# Side-chain replacements in a minibinder against a Bacillaceae nucleotidyltransferase domain-containing protein

The surface covered by the binder spans a helix, neighbouring strands and several loops of the target, a nucleotidyltransferase domain-containing protein from Bacillaceae. It includes methionine and aromatic side chains and many aspartates. The 78-residue minibinder meets it with its first two helices.

Target sequence: MYGLSQYSKGELTSIIMSHIDETLDDFDLDIKKIAIIGSRLYGNFHAESDLDIVIEYSGTEREDDVFHNLMEEPLYIDHIKVDFLPYWDLNGEGIGNRKHIVLFDDSYHYY

Starting binder sequence: NKKEEKEFKKQQKKVMKLLKKLYKIAEKQKSPKLRNLMNLFFKYYFKFKRLRKKGKYKEAKKLIKLIKERLKKILKAQ

Predicted starting complex, target first:
């Protein structure tokens, strides 16, 4: 992942998951998938580009309420802003066909 | 409810601290198995939060206790 190569996928997952947990603690929602998308997955990113994170969730919480709460408590990793993009799963797939790196997947099977 | 919720928040902090320790070990060892365990524990942790939010406190207590004990056992084995 460009511009954040000193972080492992596990470290980024820990930081991002902890923030989501704290920020959305009062919400009644089921996290389905969390993934990195956007320019930092391509070789032409800007040093000041956001780190884009999709959160696919289910439940009754409105997408706008989730987005607003995440926006009010911003996360920075080495001065890079993390841009949270919540998608209510009844509106369809948030990631779609885009290039992405999965940080969490509720459907993942443990072997 | 208020007393139970305060205790749940305390247990959530303990479990998240243990998860952070597991992240450090999984990264150091570059272990796909430990990474898969991380995803599994987050899945159960979020299930615990759903049970708590629904007021299913007996089930939530059982689940958060199980998560904590399993994480401690895995961390000891490392």
């Amino acid at each position: 992942m460009y511009g954040l190569s000193q972080y492992s996928k596990g470290e980024l997952t820990s930081i991002i998951m902890s923030h989501i947990d704290e920020t959305l603690d009062d919400f009644d929602l089921d996290i389905k998938k969390i993934a990195i998308i956007g320019s930092r997955l391509y070789g032409n990113f800007h040093a000041e580009s956001d780190l884009d994170i999709v959160i696919e969730y289910s439940g009754t919480e409105r997408e706008d309420d989730v987005f607003h709460n995440l926006m009010e408590e911003p996360l920075y990793i080495d001065h890079i802003k993390v841009d949270f993009l919540p998608y209510w799963d009844l509106n369809g797939e948030g990631i779609g066909n885009r290039k992405h790196i999965v940080l969490f997947d509720d459907s993942y099977h443990y072997y | 409810n208020k007393k139970e919720e305060k205790e749940f928040k305390k247990q959530q902090k303990k479990v998240m601290k243990l998860l952070k320790k597991l992240y450090k070990i999984a990264e150091k060892q570059k272990s796909p198995k430990l990474r898969n365990l991380m995803n599994l524990f987050f899945k159960y942790y979020f299930k615990f939060k759903r049970l708590r939010k629904k007021g299913k406190y007996k089930e939530a207590k059982k689940l958060i206790k199980l998560i904590k004990e399993r994480l401690k056992k895995i961390l000891k084995a490392q």

All structures and effects described here are computed predictions, and no binding has been measured. Each mutant is made from the best design so far, and every replacement is in the binder.

## Tyr45Trp

Binder Tyr45, in helix 2, lies against target Asp21 and hydrogen-bonds to it. Once Tyr45Trp is introduced, the predicted interaction weakens, so the starting design stands. The mutant cannot be placed reliably on the target. Possibly the larger indole cannot reproduce the hydrogen-bond geometry of the tyrosine hydroxyl.

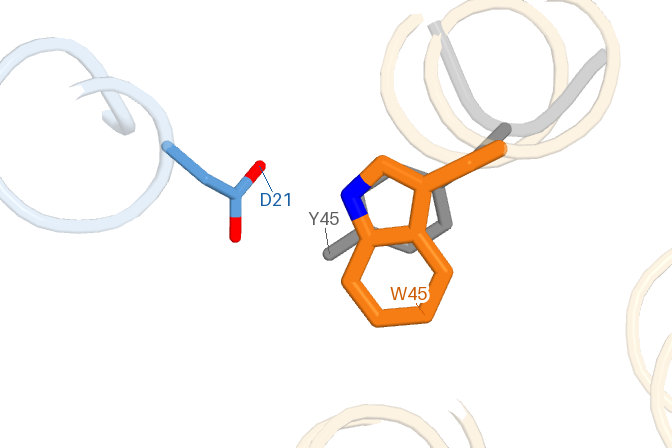
Tyr45Trp beside target Asp21, with the old side chain in gray, the new one in orange and the target in blue. Throughout, dashed lines are the polar contacts of just the one model drawn; the text follows the consensus of the predictions, so the two can differ.

## Met16Asp and Lys43Asn

Binder Met16, in helix 1, rests on target Asp21, while Lys43, in helix 2, touches target Asp106 and hydrogen-bonds to its backbone. The predicted effect of the pair is a probable impairment, and neither is kept. No dependable binding arrangement emerges. A carboxylate near target Asp21 may be repelled, although the effects of the replacements cannot be separated.

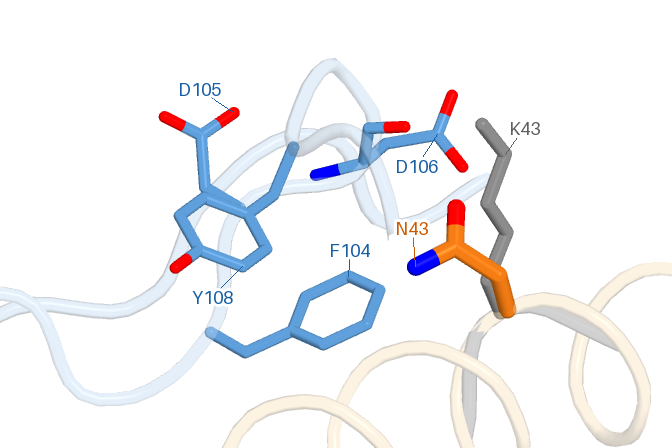
Lys43Asn, overlaid on the earlier design's pose, with target Phe104, Asp105, Asp106 and Tyr108.

## Tyr23Val and Lys43Gln

Binder Tyr23, in helix 1, covers target Gly10, Thr13 and Ser14, and binder Lys43 engages target Asp106. Our model suggests that Tyr23Val with Lys43Gln enhances recognition of the target, and both are carried forward.

Val23 still touches target Gly10 and Thr13. Gln43 lies against target Phe104 and Asp106 and hydrogen-bonds to the backbone of Asp105, Asp106 and Tyr108. Binder Lys20 also gains contact with target Ser14 and Ser18. An amide both donates and accepts hydrogen bonds, which plausibly suits the loop backbone, but either replacement could supply the gain.

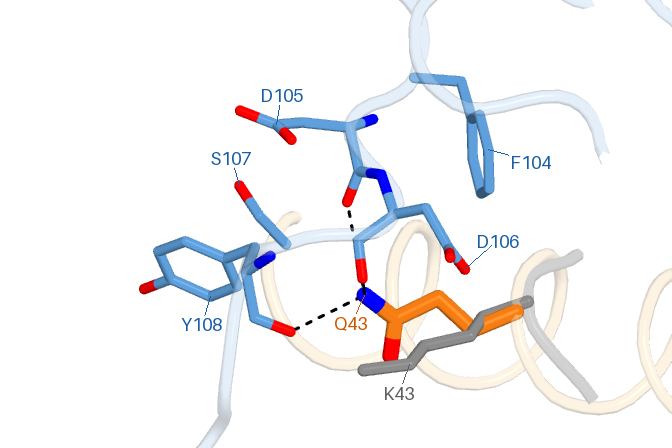
Lys43Gln beside the target segment from Phe104 to Tyr108.

## Glu27Gln and Leu40Ile

Binder Glu27, in helix 1, contacts target Lys9 and Gly10, and Leu40, in helix 2, grazes target Tyr110. For the Glu27Gln and Leu40Ile mutant, predicted binding is weaker than that of the best design so far, and it is set aside. Both new side chains make only glancing contact, and binder Asn36 loses its hydrogen bond to target Tyr108. That loss, or the removal of a negative charge near target Lys9, may contribute.

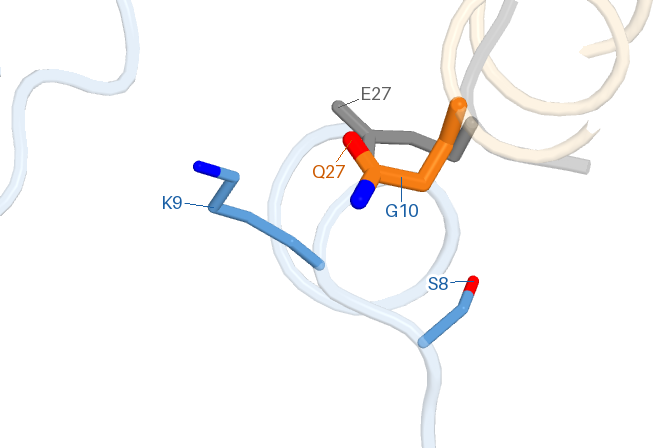
Glu27Gln with target Ser8, Lys9 and Gly10.

## Asn39Arg and Arg52Lys

In binder helix 2, Asn39 touches target Phe104 and hydrogen-bonds to the Asp105 backbone, while Arg52 engages the carboxylate and backbone of target Asp25. Once Asn39Arg and Arg52Lys are introduced, the modelled interaction weakens, and both are dropped. Arg39 reaches target Tyr110 but approaches the positively charged target Lys9. Lys52 keeps the salt bridge without the backbone hydrogen bond. Repulsion and lost hydrogen bonding are both plausible costs.

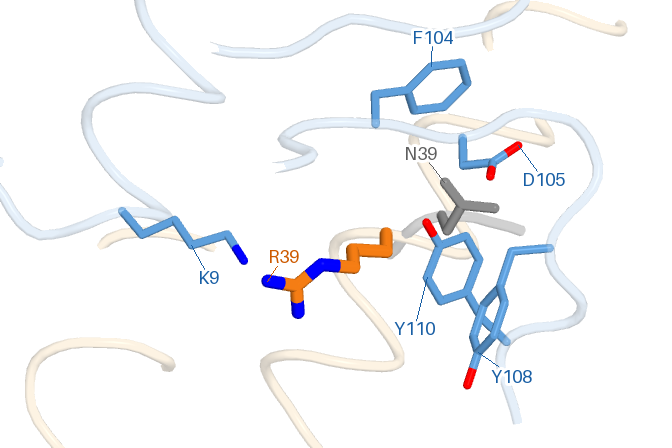
Asn39Arg with target Lys9, Phe104, Asp105 and Tyr110.

## Phe42Leu and Arg50Gln

Also in binder helix 2, Phe42 sits against target Met17 and Phe104, and Arg50 forms a salt bridge with target Asp30. The prediction for Phe42Leu with Arg50Gln is a large impairment, and neither is retained. The mutant has no trustworthy placement. It gives up an aromatic ring at a hydrophobic patch and a positive charge at an acidic one, and either could matter.

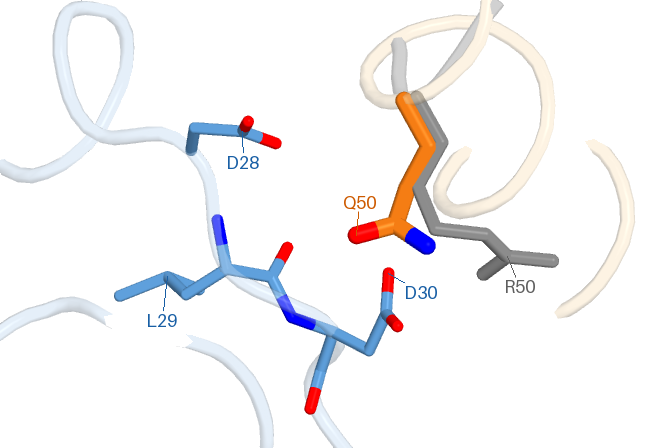
Arg50Gln, overlaid on the earlier design's pose, with target Asp28, Leu29 and Asp30.

## Glu27Asp and Asn39Ser

Binder Glu27 touches target Lys9 and Gly10, and binder Asn39 meets target Phe104 and the Asp105 backbone. Our model suggests that shortening both side chains leaves recognition about the same, so the best design so far is unchanged. Asp27 hydrogen-bonds to target Ser8, Ser39 touches target Tyr110, and binder Lys53 gains a hydrogen bond to the target Phe27 backbone. These gains may offset contacts lost here and elsewhere.

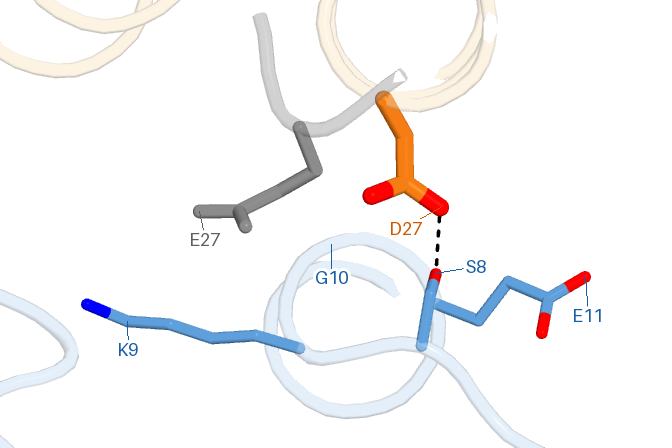
Glu27Asp with target Ser8, Lys9, Gly10 and Glu11.

## Lys33Met

Binder Lys33, in helix 2, only brushes target Tyr110. The Lys33Met mutant is predicted to bind on par with the best design so far and is not adopted. Met33 makes no persistent target contact, suggesting that this position contributes little.

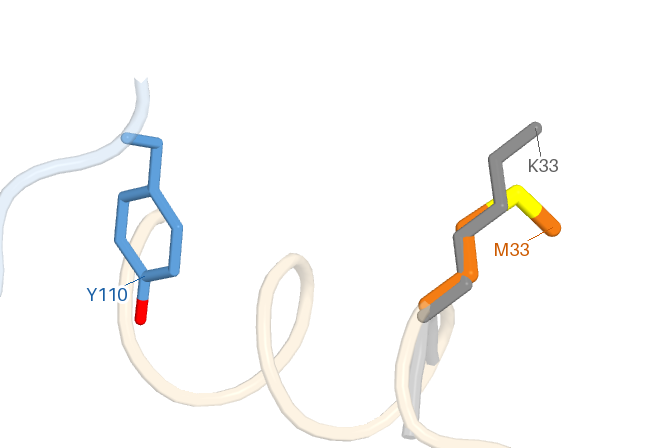
Lys33Met with target Tyr110.

## Val23Asp

Binder Val23 rests on Gly10 and Thr13 of the target helix. Once Val23Asp is introduced, the computed interaction weakens, and valine stays. The mutant's position on the target is uncertain. A likely cost is stripping water from a carboxylate where neither of those target residues offers a countercharge.

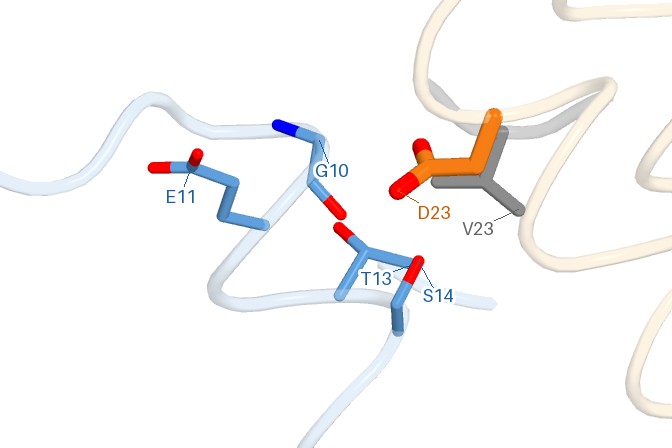
Val23Asp, overlaid on the earlier design's pose, with target Gly10, Glu11, Thr13 and Ser14.

## Lys49Tyr

Binder Lys49, in helix 2, forms salt bridges with target Asp21 and Asp25 and hydrogen-bonds to the Asp21 backbone. The modelled effect of Lys49Tyr is a severe impairment, and lysine is retained. No reliable complex is obtained. A bulky, neutral ring presumably cannot stand in for a flexible cation between these carboxylates.

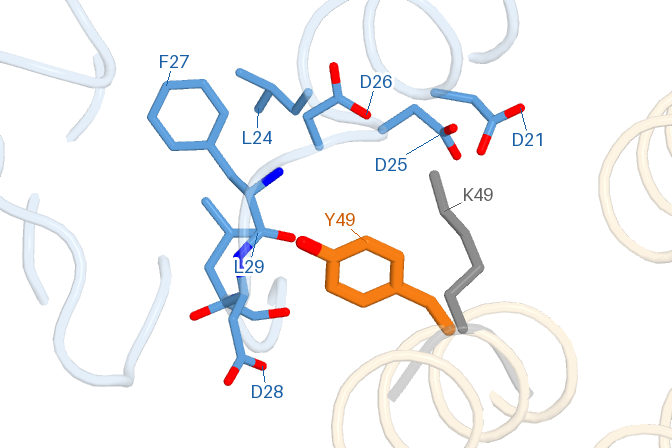
Lys49Tyr, overlaid on the earlier design's pose, with target residues including Asp21, Asp25 and Asp26.

## Lys6Arg

Binder Lys6, early in helix 1, has no lasting contact with the target. Our model suggests that Lys6Arg enhances recognition, and it is carried forward. Arg6 has no lasting contact either, so the interface contacts do not explain the gain.

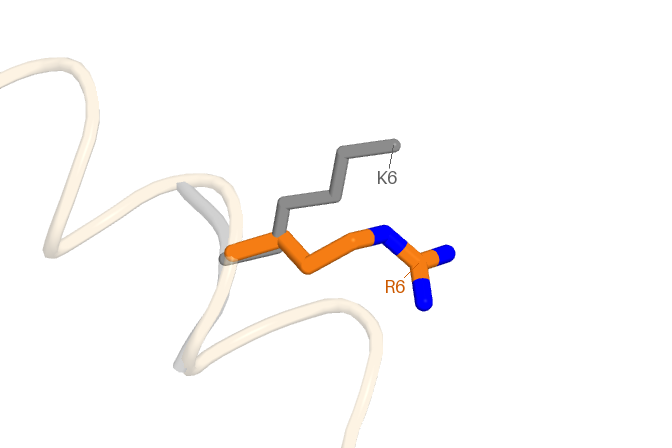
Lys6Arg, with no target residue close enough to be drawn.

## Asn39Met

In the best design so far, binder Asn39 hydrogen-bonds to the target Asp105 backbone and to target Tyr110, which it also lies against. Predicted binding of the Asn39Met mutant is stronger than that of its parent, and the replacement is kept. Met39 nestles against target Thr13, Phe104 and Tyr110. Among other shifts, binder Arg50 gains a salt bridge with target Asp106. A flexible, nonpolar chain appears to gain more from this partly aromatic surface than the amide's hydrogen bonds provide.

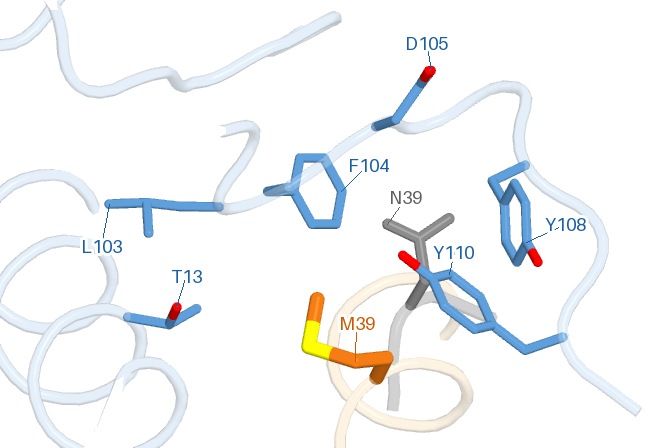
Asn39Met with target Thr13, Phe104, Asp105 and Tyr110.

## Gln12Gly and Glu27Asp

Binder Gln12, in helix 1, hydrogen-bonds to target Asp25. Binder Glu27 now hydrogen-bonds to target Ser8 and touches Gly10 and Glu11. Once Gln12Gly and Glu27Asp are introduced, the predicted interaction weakens sharply, and both are discarded.

Gly12 makes no stable target contact, and Asp27 keeps the bond to target Ser8 but sits near the like charge of target Glu11. Glycine also tends to destabilize helices. Because Glu27Asp is tolerated alongside Asn39Ser, Gln12Gly is the likelier cause, although it is not tested alone.

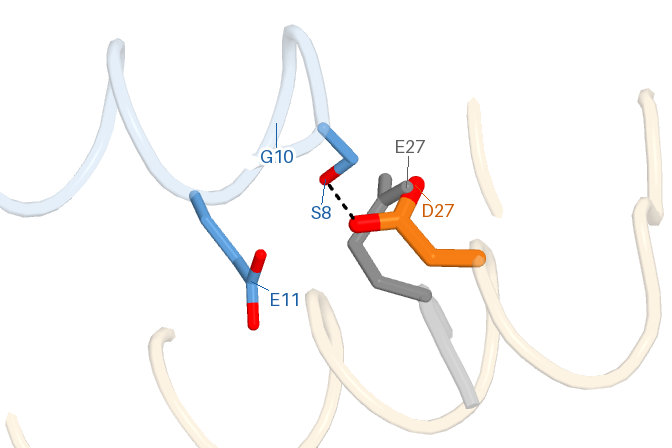
Glu27Asp with target Ser8, Gly10 and Glu11.

## Met39His

Binder Met39 contacts target Thr13, Phe104 and Tyr110. Met39His is computed to be a probable impairment, and methionine remains. Of those partners, His39 retains only Tyr110, suggesting that a rigid, polar ring fits this surface less well.

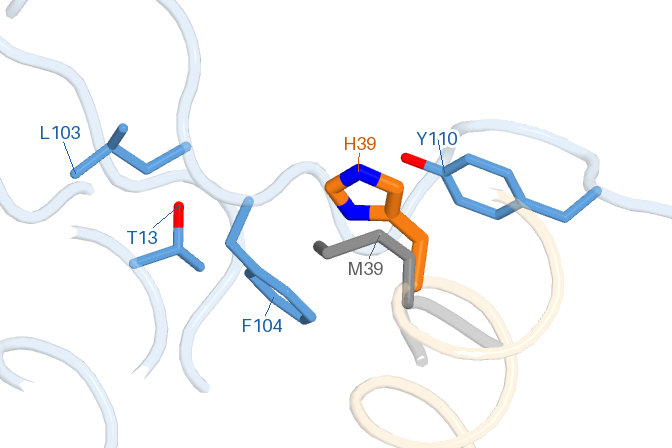
Met39His with target Thr13, Leu103, Phe104 and Tyr110.

## Gln11Lys and Phe42Tyr

Binder Gln11, in helix 1, has no regular target partner, whereas Phe42 lies against target Ser14, Met17 and Phe104. Our model suggests that Gln11Lys with Phe42Tyr enhances recognition, and both are carried forward.

Lys11 likewise has no regular partner, and Tyr42 stays on target Met17 and Phe104. Binder Met16 loses contact with target Asp21, and binder Lys20 its hydrogen bond to target Ser18. The contacts do not account for the gain, although added positive charge might help against this acidic surface.

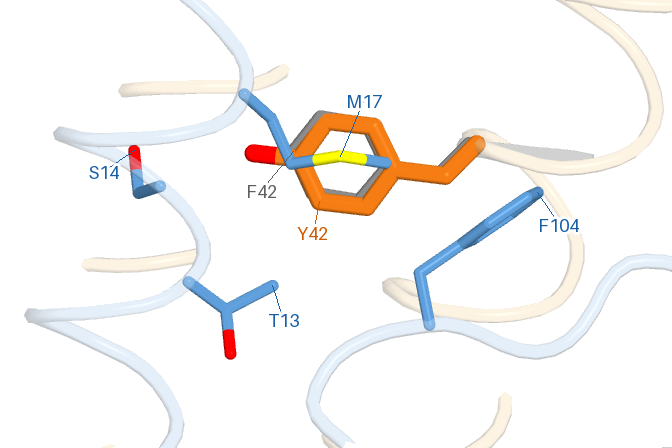
Phe42Tyr with target Thr13, Ser14, Met17 and Phe104.

## Lys20Ala and Glu27Asp

Binder Lys20, in helix 1, now only skims target Ser14 and Ser18, while Glu27 meets target Ser8, Gly10 and Glu11. This double mutant is expected to bind more weakly than the best design so far and is not kept. Ala20 hardly reaches target Ser14, and Asp27 adds hydrogen bonds to the backbone of target Gly10 and Glu11. Binder Lys9, however, loses its salt bridge with target Asp26. This loss and the reduced positive charge may outweigh the new bonds.

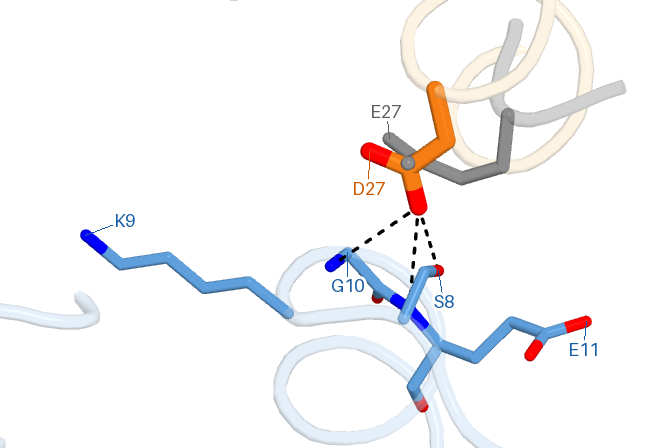
Glu27Asp beside the target segment from Ser8 to Glu11.

## Met39Tyr

Binder Met39 here rests on target Phe104 and Tyr110. Once Met39Tyr is introduced, the modelled interaction weakens, so methionine stays. Tyr39 touches target Thr13 and Tyr110 but not Phe104, and binder Tyr42 gains a hydrogen bond to target Ser14. As with histidine, the ring seems less able than methionine to settle against target Phe104.

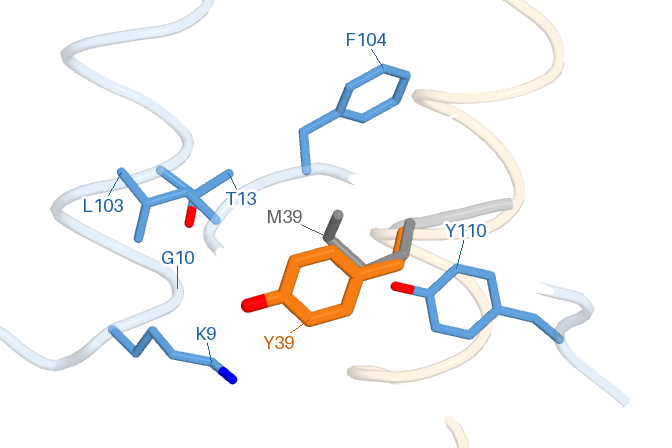
Met39Tyr with target residues including Thr13, Phe104 and Tyr110.

## Glu5Leu and Lys53Arg

Binder Glu5, in helix 1, makes no sustained target contact. Binder Lys53, in helix 2, touches target Asp26 and hydrogen-bonds to the Asp25 backbone. The prediction for Glu5Leu with Lys53Arg is little net change, and neither is adopted. Leu5 also lacks sustained contact. Arg53 shifts to salt bridges with target Asp28 and Asp30 and a hydrogen bond to the Leu29 backbone, while binder Lys49 loses its bond to the target Asp21 backbone. The exchange appears roughly even.

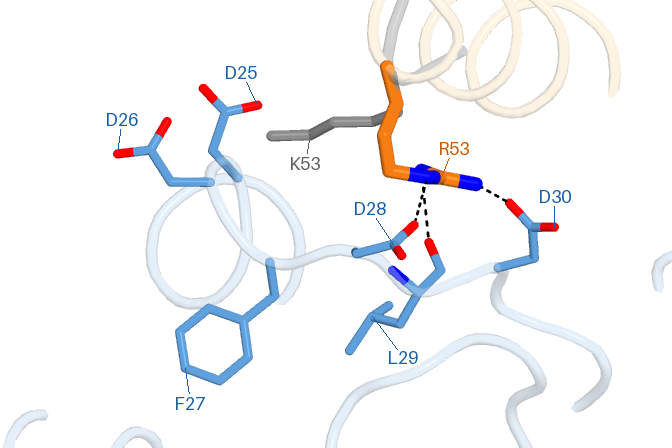
Lys53Arg beside the target segment from Asp25 to Asp30.

## The best design overall

The best design carries Lys6Arg, Gln11Lys, Tyr23Val, Asn39Met, Phe42Tyr and Lys43Gln. It is predicted to bind far better than the starting design, and its interface is modelled with confidence.

Final binder sequence: NKKEEREFKKKQKKVMKLLKKLVKIAEKQKSPKLRNLMMLFYQYYFKFKRLRKKGKYKEAKKLIKLIKERLKKILKAQ

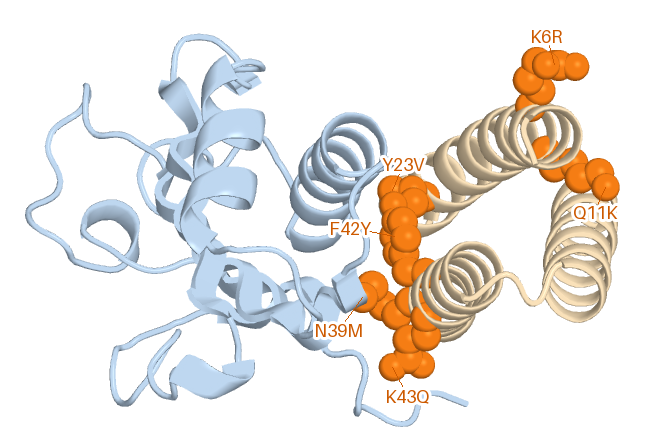
The whole final complex, with the target in pale blue, the binder in pale orange and side chains that differ from the start as orange spheres.

## What the predictions favor

Binder helix 2 carries most of the interface. Against target Met17, Phe104 and Tyr110, the predictions favor a flexible, nonpolar methionine at binder position 39, accompanied by Leu40 and aromatic rings at 42 and 46. Glutamine at 43 bonds to the target loop backbone, and a small, nonpolar valine at 23 meets the target helix, although their benefit is seen only as a pair.

Against the acidic stretch from target Asp21 to Asp30, the predictions favor cations and hydrogen-bond donors. Single replacements support binder Lys49 and Tyr45 most directly. The evidence for Gln12, Arg50 and Arg52 comes from double mutants, and position 53 appears to accept lysine or arginine. Binder Arg6 and Lys11 accompany predicted gains without direct contacts.

The predictions disfavor aspartate at binder position 23, histidine or tyrosine at 39, tryptophan at 45 and especially tyrosine at 49. Paired replacements also caution, less directly, against glycine at 12, aspartate at 16, arginine at 39, and removal of the ring at 42 or the charge at 20, 27 or 50.